Computed mutations in an antibody Fv against a phosphohydrolase-associated protein

The target was the phosphohydrolase-associated domain-containing protein from Hyphomicrobiales, possibly a single domain of it.

Target sequence: MFKNLYFHDSVVVRRHAADKIVQDLFDICFSDPSIMPSEWQSGCETLDDAGRARRVADYLAGMTDNYAVREHRRLFDHTPDLA

Starting antibody Fv, heavy chain then light chain, each numbered sequentially: VH: EVQLQESGPSLVKPSQTLSLTCSVTGDSITSILWSWIRKFPGNKLEYMGYISSGGGTSYHPSLKSRISITRDTSKNQYYLQLNSVTTEDTATYYCARGIFYYWGQGTSVTVSS VL: DIVLTQSPATLSVTPGDSVSLSCRASQSIETFLHWYQQKSHESPRLLIKYASTLVSGIPSRFSGSGSGTDFTLSINSVETEDFGMYFCQQDLTFSYTFGGGTKLEIK

In silico complex, binder last:
């Protein structure tokens, strides 16, 4: 049952779209920390690449799916559908 | 309606810097990311990089040492600089909103002695 | 880099014909493929996003299909305004590679 759900076309498509959204958000926030709320961007200028990547990852880890989709739609010209 | 217009020289000598301007109307350049793309003779398209809504940049790795994308938000313009050009940089250059819903008309640049 | 191979390079047809244009990726790009049209002296125009989603304002005679490595743009009953270049483009990875294009021309 569980493994059939994970390999079903609709489940695979949703997971791939969610991964794409998160990867895009990571890339843009890493290149431009000012995209993030002020508490998350503070001090990024003094971080090395690994520290910046961790800060961005922590910010993204706190997002709901709905928040991530809305941010992606705000920042990119088109967004893959999760449903 | 969003419109983008490229401008700059049509001829640049090898080893010089290619400088292009994209003028945007109908949207703010701080609303989303903005891109540069080029089309070589023979119809090969190459993505060059973007400037994000907050002014951060990301560049194609093959161009990273030579490319700079900047902006002037008061003029609603963003810019491409490509240093140390060769004849292989001869192309039509496009600016685009996002990746890649609206495109400018393109500007043809020849790199020649 | 992900290579996109478009075929045929040129497709000669009569208005009213139905056609299919192929784009093949060197590795799976899932459904992260877009199709563009570029007519002479014009900029590219986005037709299809995410392999199969028709962009608002694009005529319904255009459709897209495929996933993984094999993708198709179909035009049902070609009109004279459809002649020009067609490009596929992947956005799975940052390089955002484009295919070499298919020229659709009048027979």
């Amino acid at each position: 049952m569980f493994k059939n759900l994970y390999f079903h076309d609709s489940v695979v498509v949703r997971r791939h779209a969610a991964d794409k959204i998160v990867q895009d958000l990571f890339d843009i926030c890493f290149s431009d920390p000012s995209i993030m709320p002020s508490e998350w961007q503070s001090g990024c200028e003094t971080l090395d690449d690994a520290g910046r990547a961790r800060r961005v990852a922590d910010y993204l880890a706190g997002m709901t799916d709905n928040y991530a989709v809305r941010e992606h739609r705000r920042l990119f010209d088109h967004t893959p559908d999760l449903a | 309606e969003v419109q983008l217009q490229e401008s700059g020289p049509s001829l640049v000598k090898p080893s010089q810097t290619l400088s292009l301007t994209c003028s945007v109307t109908g949207d703010s350049i701080t609303s989303i990311l903005w891109s540069w793309i080029r089309k070589f003779p023979g119809n090969k398209l190459e993505y060059m990089g973007y400037i994000s809504s907050g002014g951060g940049t990301s560049y194609h790795p093959s161009l990273k040492s030579r490319i700079s994308i900047t902006r002037d938000t008061s003029k609603n313009q963003y810019y491409l600089q490509l240093n140390s050009v060769t004849t292989e940089d001869t192309a039509t250059y496009y600016c685009a909103r996002g990746i890649f819903y609206y495109w400018g008309q393109g500007t043809s640049v020849t790199v020649s002695s | 880099d992900i290579v996109l191979t478009q075929s045929p390079a040129t497709l000669s047809v009569t208005p009213g014909d139905s056609v299919s244009l192929s784009c093949r990726a060197s590795q799976s790009i899932e459904t992260f493929l877009h199709w563009y049209q570029q007519k002479s002296h014009e900029s590219p125009r986005l037709l299809i996003k995410y392999a199969s989603t028709l962009v608002s304002g694009i005529p319904s005679r255009f459709s897209g299909s495929g996933s993984g490595t094999d993708f198709t743009l179909s035009i049902n009953s070609v009109e004279t305004e459809d002649f020009g270049m067609y490009f596929c483009q992947q956005d799975l990875t940052f390089s955002y590679t484009f295919g070499g294009g298919t020229k659709l021309e009048i027979k």

Structures and binding outcomes alike were computed, and no experiment stands behind either.

1. The first mutant carried heavy-chain T57A and light-chain L92Y, with the starting design as the baseline. Heavy-chain Thr57, in CDR-H2, made only marginal contact with the target's Ser31, and light-chain Leu92, in CDR-L3, was similarly peripheral to the target's Lys20. Annotation for T57A/L92Y: probably a better binder. It became the baseline. Ala57 and Tyr92 remained as marginal to Ser31 and Lys20 as their predecessors, so the contacts did not explain the gain, nor could it be assigned to either mutation.

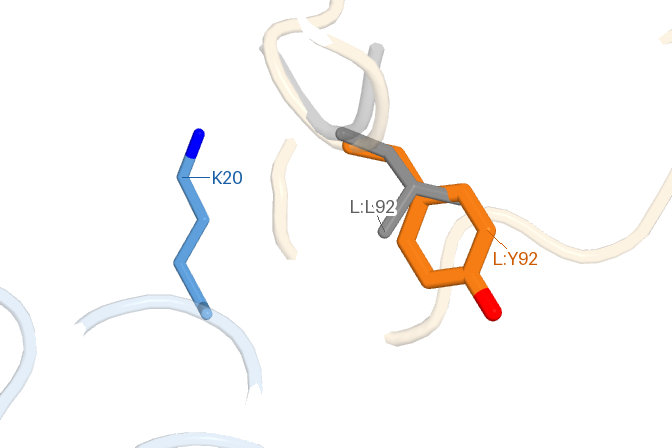
Light-chain L92Y, with the old side chain in gray, the new one in orange and the target's Lys20 in blue. These views use one predicted model apiece and draw its polar contacts as dashes; only those that persist from model to model count as bonds in the text.

2. The next mutant combined heavy-chain S58D with light-chain F32W. Heavy-chain Ser58, in CDR-H2, hydrogen-bonded to the target's Asp27, while light-chain Phe32, in CDR-L1, packed against the target's Lys20 and Pro80. The S58D/F32W mutant should bind the target far less avidly than the baseline, which was kept. Neither new residue could be placed reliably in the model, so there were no new contacts to interpret. One plausible contributor was charge: Asp58 would have brought a second acid towards Asp27. The effect of the larger Trp32 ring could not be separated from it.

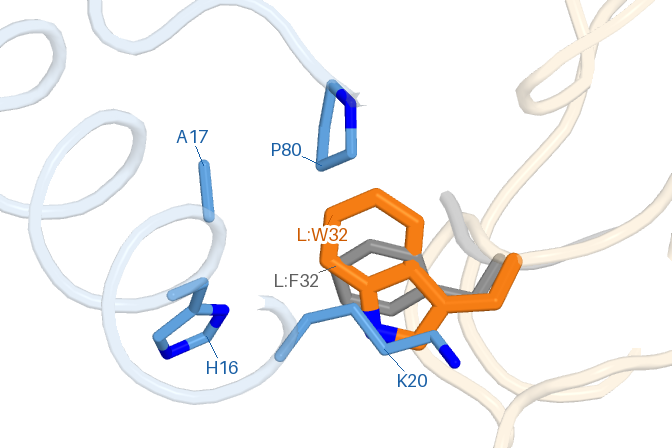
Light-chain F32W, shown with the target's His16, Ala17, Lys20 and Pro80.

3. Two light-chain mutations were then made together, F32D in CDR-L1 and Y50T in CDR-L2. Phe32 packed against the target's Lys20 and Pro80. The side chain of Tyr50 hydrogen-bonded to the backbone of the target's His78 and Thr79 and packed on both, as well as on Pro80. It was F32D/Y50T that was evaluated, and the resulting binder was predicted to be far looser than the baseline, which was retained. The modelled pose was again too uncertain to yield contacts. The pair removed two aromatic side chains from neighbouring parts of the interface, which probably cost packing surface, although the share of each was unresolved.

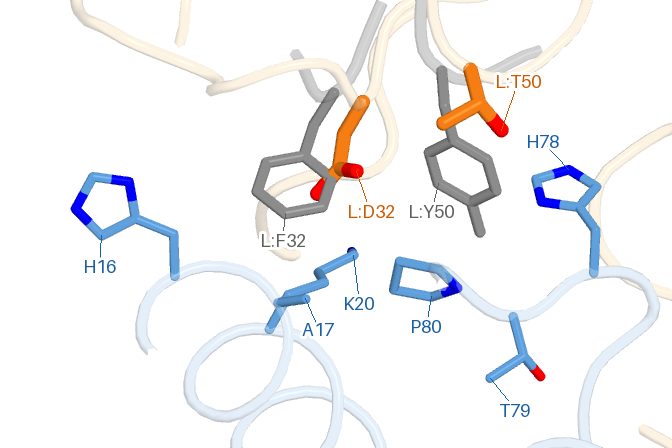
Light-chain F32D and Y50T, laid onto the earlier design's pose, with the target's His16, Ala17, Lys20, His78, Thr79 and Pro80.

4. Heavy-chain S53A and I99V were tested next. Ser53, in CDR-H2, lay at the edge of contact with the target's Asp32, Ile35 and Leu75. Ile99, in CDR-H3, hydrogen-bonded through its backbone to the target's Asp77. Annotation for S53A/I99V: probably a worse binder. The baseline stood. Ala53 had no lasting contact with the target, whereas the backbone of Val99 still bonded to Asp77 and also reached His78. Since that backbone link survived, the loss may have come from the smaller side chains, but the pair did not show which one mattered.

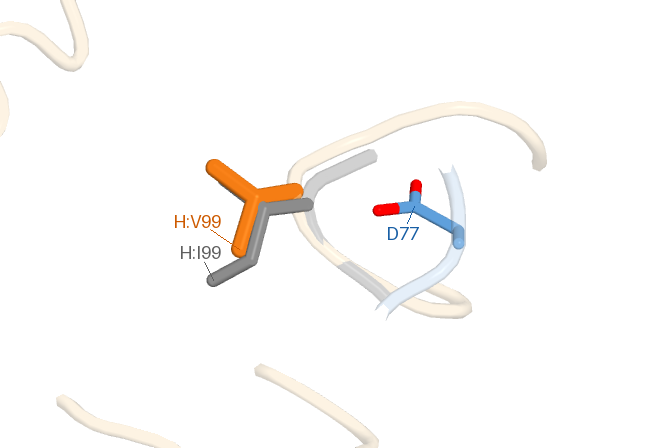
Heavy-chain I99V, shown with the target's Asp77.

5. Light-chain F94Y was a single mutation in CDR-L3, where Phe94 packed against the target's Asp27. The F94Y mutant should bind the target less avidly than the baseline, which was therefore kept. Tyr94 packed on Asp27 as Phe94 had. Elsewhere, the backbone of heavy-chain Ala57 gained a hydrogen bond to the target's Ser31, and light-chain Phe32 gained packing on the target's His16. These contacts gave no reason for the predicted loss.

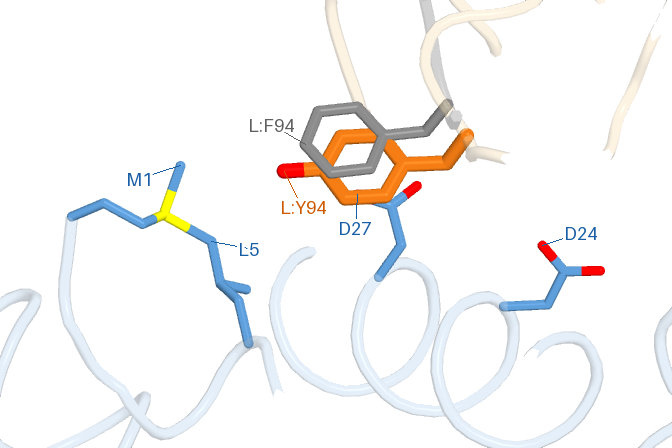
Light-chain F94Y, shown with the target's Met1, Leu5, Asp24 and Asp27.

6. Heavy-chain S53T and S58D, both in CDR-H2, formed the next mutant. Ser53 was in slight contact with the target's Asp32, Ile35 and Leu75, and Ser58 hydrogen-bonded to the target's Asp27. It was S53T/S58D that was evaluated, and the resulting binder was predicted to be far looser than the baseline, which did not change. No dependable position was modelled for either residue. An acid at position 58 had now accompanied two large predicted losses, in keeping with repulsion from Asp27, but each time it had a partner mutation.

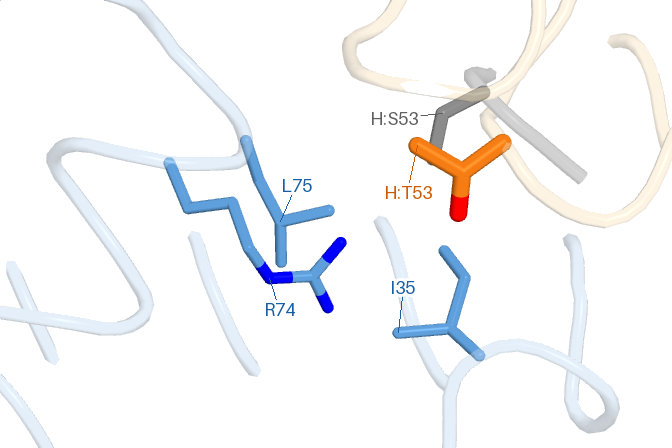
Heavy-chain S53T, shown with the target's Ile35, Arg74 and Leu75.

7. Heavy-chain S52A altered another CDR-H2 residue. Ser52 packed on the target's Ile28 and Asp32 and hydrogen-bonded to Asp32. Annotation for S52A: probably a neutral change. The baseline, with Ser52, was kept. Ala52 retained the packing on Ile28 and Asp32 but lost the hydrogen bond, which suggested that this bond contributed little to the predicted binding.

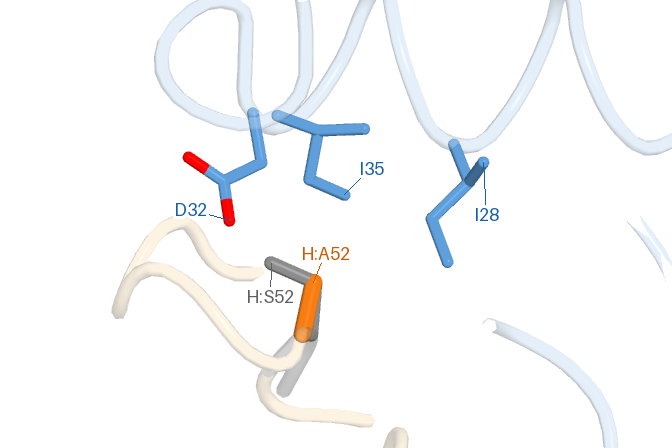
Heavy-chain S52A, shown with the target's Ile28, Asp32 and Ile35.

8. Light-chain F94L returned to the CDR-L3 position at which Phe94 packed on the target's Asp27. The F94L mutant should bind the target more avidly than the baseline, and it replaced it. Leu94 packed on the target's Gln23 as well as Asp27, and its backbone hydrogen-bonded to Gln23. The side chain of heavy-chain Tyr50 also gained a hydrogen bond to the backbone of the target's Ile28. The smaller, aliphatic Leu94 probably fitted this site better than an aromatic ring.

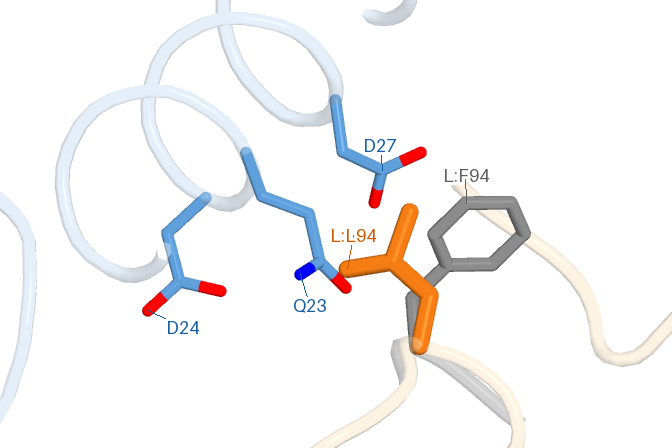
Light-chain F94L, shown with the target's Gln23, Asp24 and Asp27.

9. Heavy-chain S58Y and light-chain F32T came next. Ser58 hydrogen-bonded to the target's Asp27, and Phe32 packed on the target's Lys20 and Pro80. It was S58Y/F32T that was evaluated, and the resulting binder was predicted to be far looser than the baseline, which remained in place. Neither substitution had a trustworthy modelled position. Tyr58 was much bulkier than serine, and Thr32 lacked an aromatic ring; either change could have contributed.

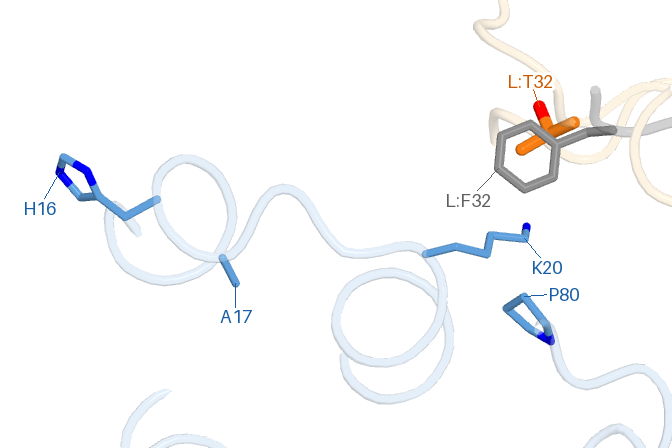
Light-chain F32T, shown with the target's His16, Ala17, Lys20 and Pro80.

10. Heavy-chain I99V and F100E changed adjacent CDR-H3 residues. Ile99 hydrogen-bonded through its backbone to the target's Asp77 and His78, and Phe100 did so to Asp77. Annotation for I99V/F100E: probably a much worse binder. The baseline stood. The model gave no reliable contacts for Val99 or Glu100. Glu100 would have placed a negative charge near Asp77, a likely source of repulsion, though the double mutant did not isolate it.

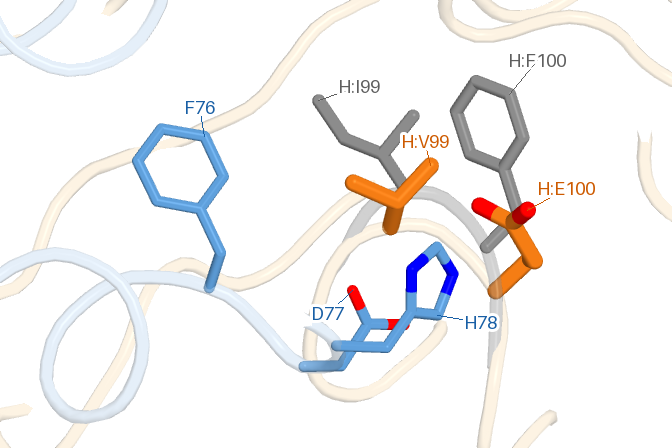
Heavy-chain F100E and I99V, shown with the target's Phe76, Asp77 and His78.

11. Light-chain F32Y was tested alone in CDR-L1, where Phe32 packed on the target's Lys20 and Pro80. The F32Y mutant should bind the target more avidly than the baseline, and it was carried forward. Tyr32 kept the same packing. Among heavy-chain residues, Leu33 gained a backbone-to-backbone hydrogen bond with the target's Leu75, Tyr50 gained one to Ser31, and the backbone of Gly56 gained one to Asp32. In exchange, Tyr50 lost its bonds to Asp27 and the backbone of Ile28, and Ser58 lost its bond to Asp27. Tyrosine preserved the ring and added a polar group, but its own contacts did not explain the improvement.

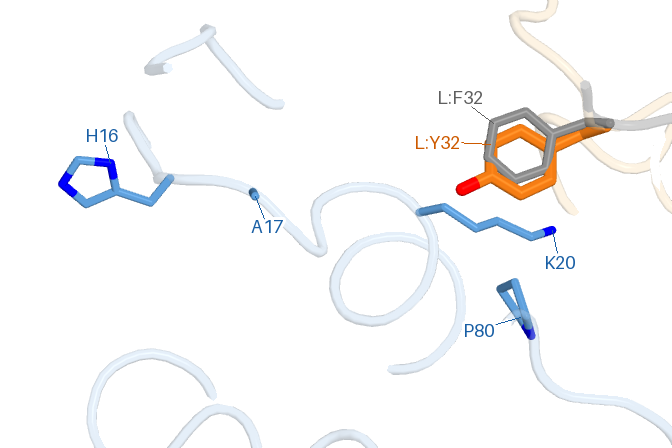
Light-chain F32Y, shown with the target's His16, Ala17, Lys20 and Pro80.

12. Light-chain E30Y and T31N were introduced together in CDR-L1. In the baseline, neither Glu30 nor Thr31 held a lasting contact with the target. It was E30Y/T31N that was evaluated, and the resulting binder was predicted to be tighter than the baseline, which it replaced. Tyr30 packed on the target's His16, and Asn31 touched it lightly. The side chain of light-chain Tyr32 now hydrogen-bonded to His16 and to the backbone of Ala17, and also packed on His16. The added aromatic surface at position 30 probably helped, but Asn31 was not tested separately.

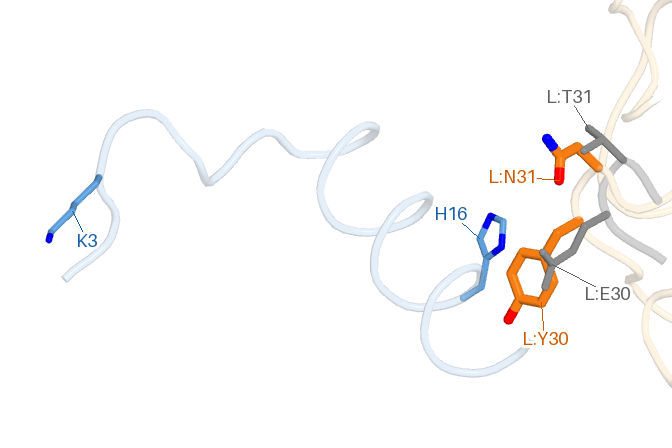
Light-chain E30Y and T31N, shown with the target's Lys3 and His16.

13. Light-chain Y32I then altered Tyr32 alone. This residue hydrogen-bonded to the target's His16 and the backbone of Ala17, and packed on His16, Lys20 and Pro80. Annotation for Y32I: probably a worse binder. The baseline was kept. Ile32 packed only on Lys20. Light-chain Tyr50 gained packing on the target's Thr79, but heavy-chain Ile32 and light-chain Leu94 lost theirs on Phe76. Isoleucine had neither the ring nor the polar group of tyrosine, which probably accounted for much of the loss.

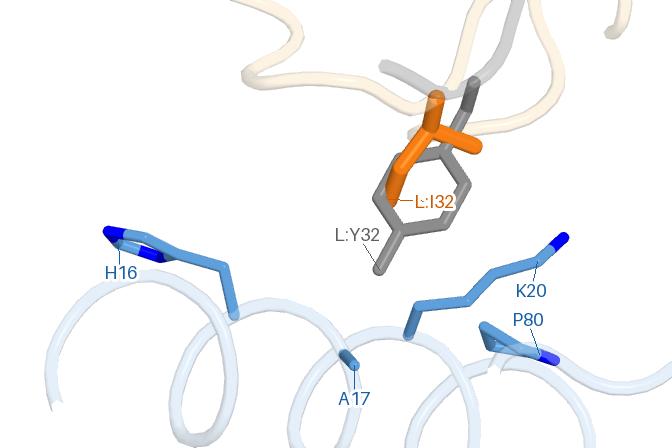
Light-chain Y32I, shown with the target's His16, Ala17, Lys20 and Pro80.

14. Light-chain Y30D and Y92W were combined next. Tyr30, in CDR-L1, packed on the target's His16, while Tyr92, in CDR-L3, only skirted Lys20. The Y30D/Y92W mutant should bind the target less avidly than the baseline, which was retained. Asp30 both packed on and hydrogen-bonded to His16, but Tyr32 lost its own bond to that histidine. Trp92 stayed peripheral to Lys20, and heavy-chain Leu33 gained packing on the target's Ile28. The new bond at position 30 perhaps failed to compensate for the lost ring and the lost Tyr32 bond, although Trp92 may also have contributed.

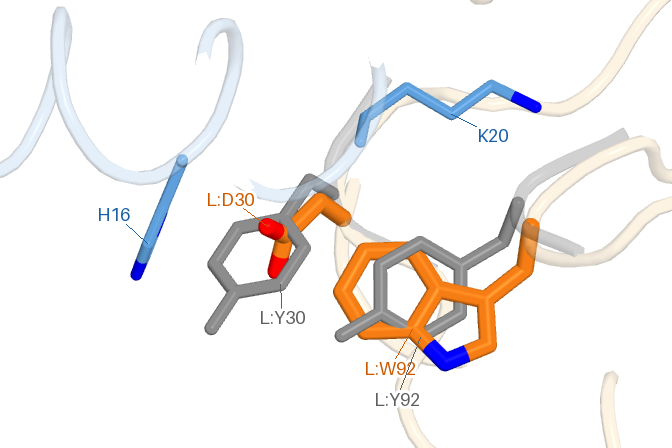
Light-chain Y30D and Y92W, shown with the target's His16 and Lys20.

15. Heavy-chain G56R was paired with light-chain Y32Q. Gly56, in CDR-H2, hydrogen-bonded through its backbone to the target's Asp32. Tyr32 hydrogen-bonded to the target's His16 and the backbone of Ala17, and packed on His16, Lys20 and Pro80. It was G56R/Y32Q that was evaluated, and the resulting binder was predicted to be looser than the baseline, which was left unchanged. Arg56 packed on the target's Ser31 and Asp32 but lay close to the like-charged Arg52 of the target. Gln32 packed only on Lys20. The missing aromatic ring at position 32 probably contributed, without excluding a cost from Arg56.

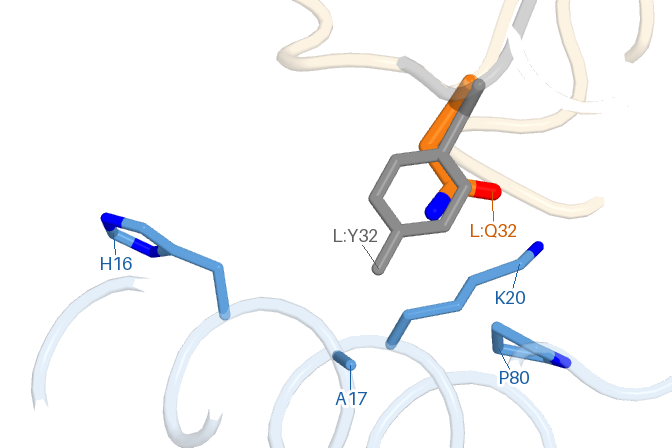
Light-chain Y32Q, shown with the target's His16, Ala17, Lys20 and Pro80.

The overall best was the mutant from trial 12, which carried heavy-chain T57A and light-chain E30Y/T31N/F32Y/L92Y/F94L. It was predicted to bind far better than the starting design.

Final antibody Fv, heavy chain then light chain: VH: EVQLQESGPSLVKPSQTLSLTCSVTGDSITSILWSWIRKFPGNKLEYMGYISSGGGASYHPSLKSRISITRDTSKNQYYLQLNSVTTEDTATYYCARGIFYYWGQGTSVTVSS VL: DIVLTQSPATLSVTPGDSVSLSCRASQSIYNYLHWYQQKSHESPRLLIKYASTLVSGIPSRFSGSGSGTDFTLSINSVETEDFGMYFCQQDYTLSYTFGGGTKLEIK

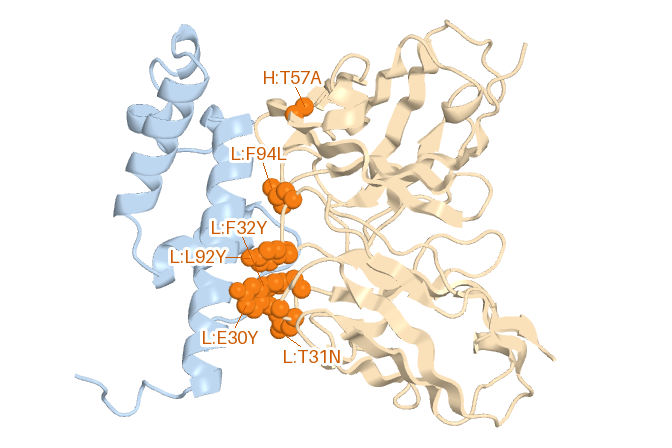
The whole final complex, with the target in pale blue, the binder in pale orange and the side chains that differ from the start as orange spheres.

For this target, the predictions favored tyrosine at light-chain position 32, where a ring and a polar group together served His16, Ala17, Lys20 and Pro80. Isoleucine was predicted to be worse there by itself; Trp, Asp, Thr and Gln also accompanied losses, but always beside another mutation. Tyrosine at light-chain position 30 appeared to suit His16, with the reservation that it arrived with Asn31. At light-chain position 94, leucine was favored over phenylalanine, and phenylalanine over tyrosine.

On the heavy chain, the predictions favored keeping small Ser58, since both Asp and Tyr accompanied large losses, though never alone. Position 52 tolerated either serine or alanine. In CDR-H2, Gly54, Gly55 and Gly56 met Asp32 through their backbones, and the one bulky, charged replacement, Arg56, came with a loss. In CDR-H3, Ile99 and Phe100 offered backbone bonds to Asp77. Heavy-chain Ile32 and Leu33 supplied nonpolar packing around Phe76, and light-chain Asp91 formed a salt bridge with Lys20; none of these three was varied. The clearest caution concerned charge: new acids are best kept away from Asp27 and Asp77, and new bases away from Arg52, although none of these effects was isolated.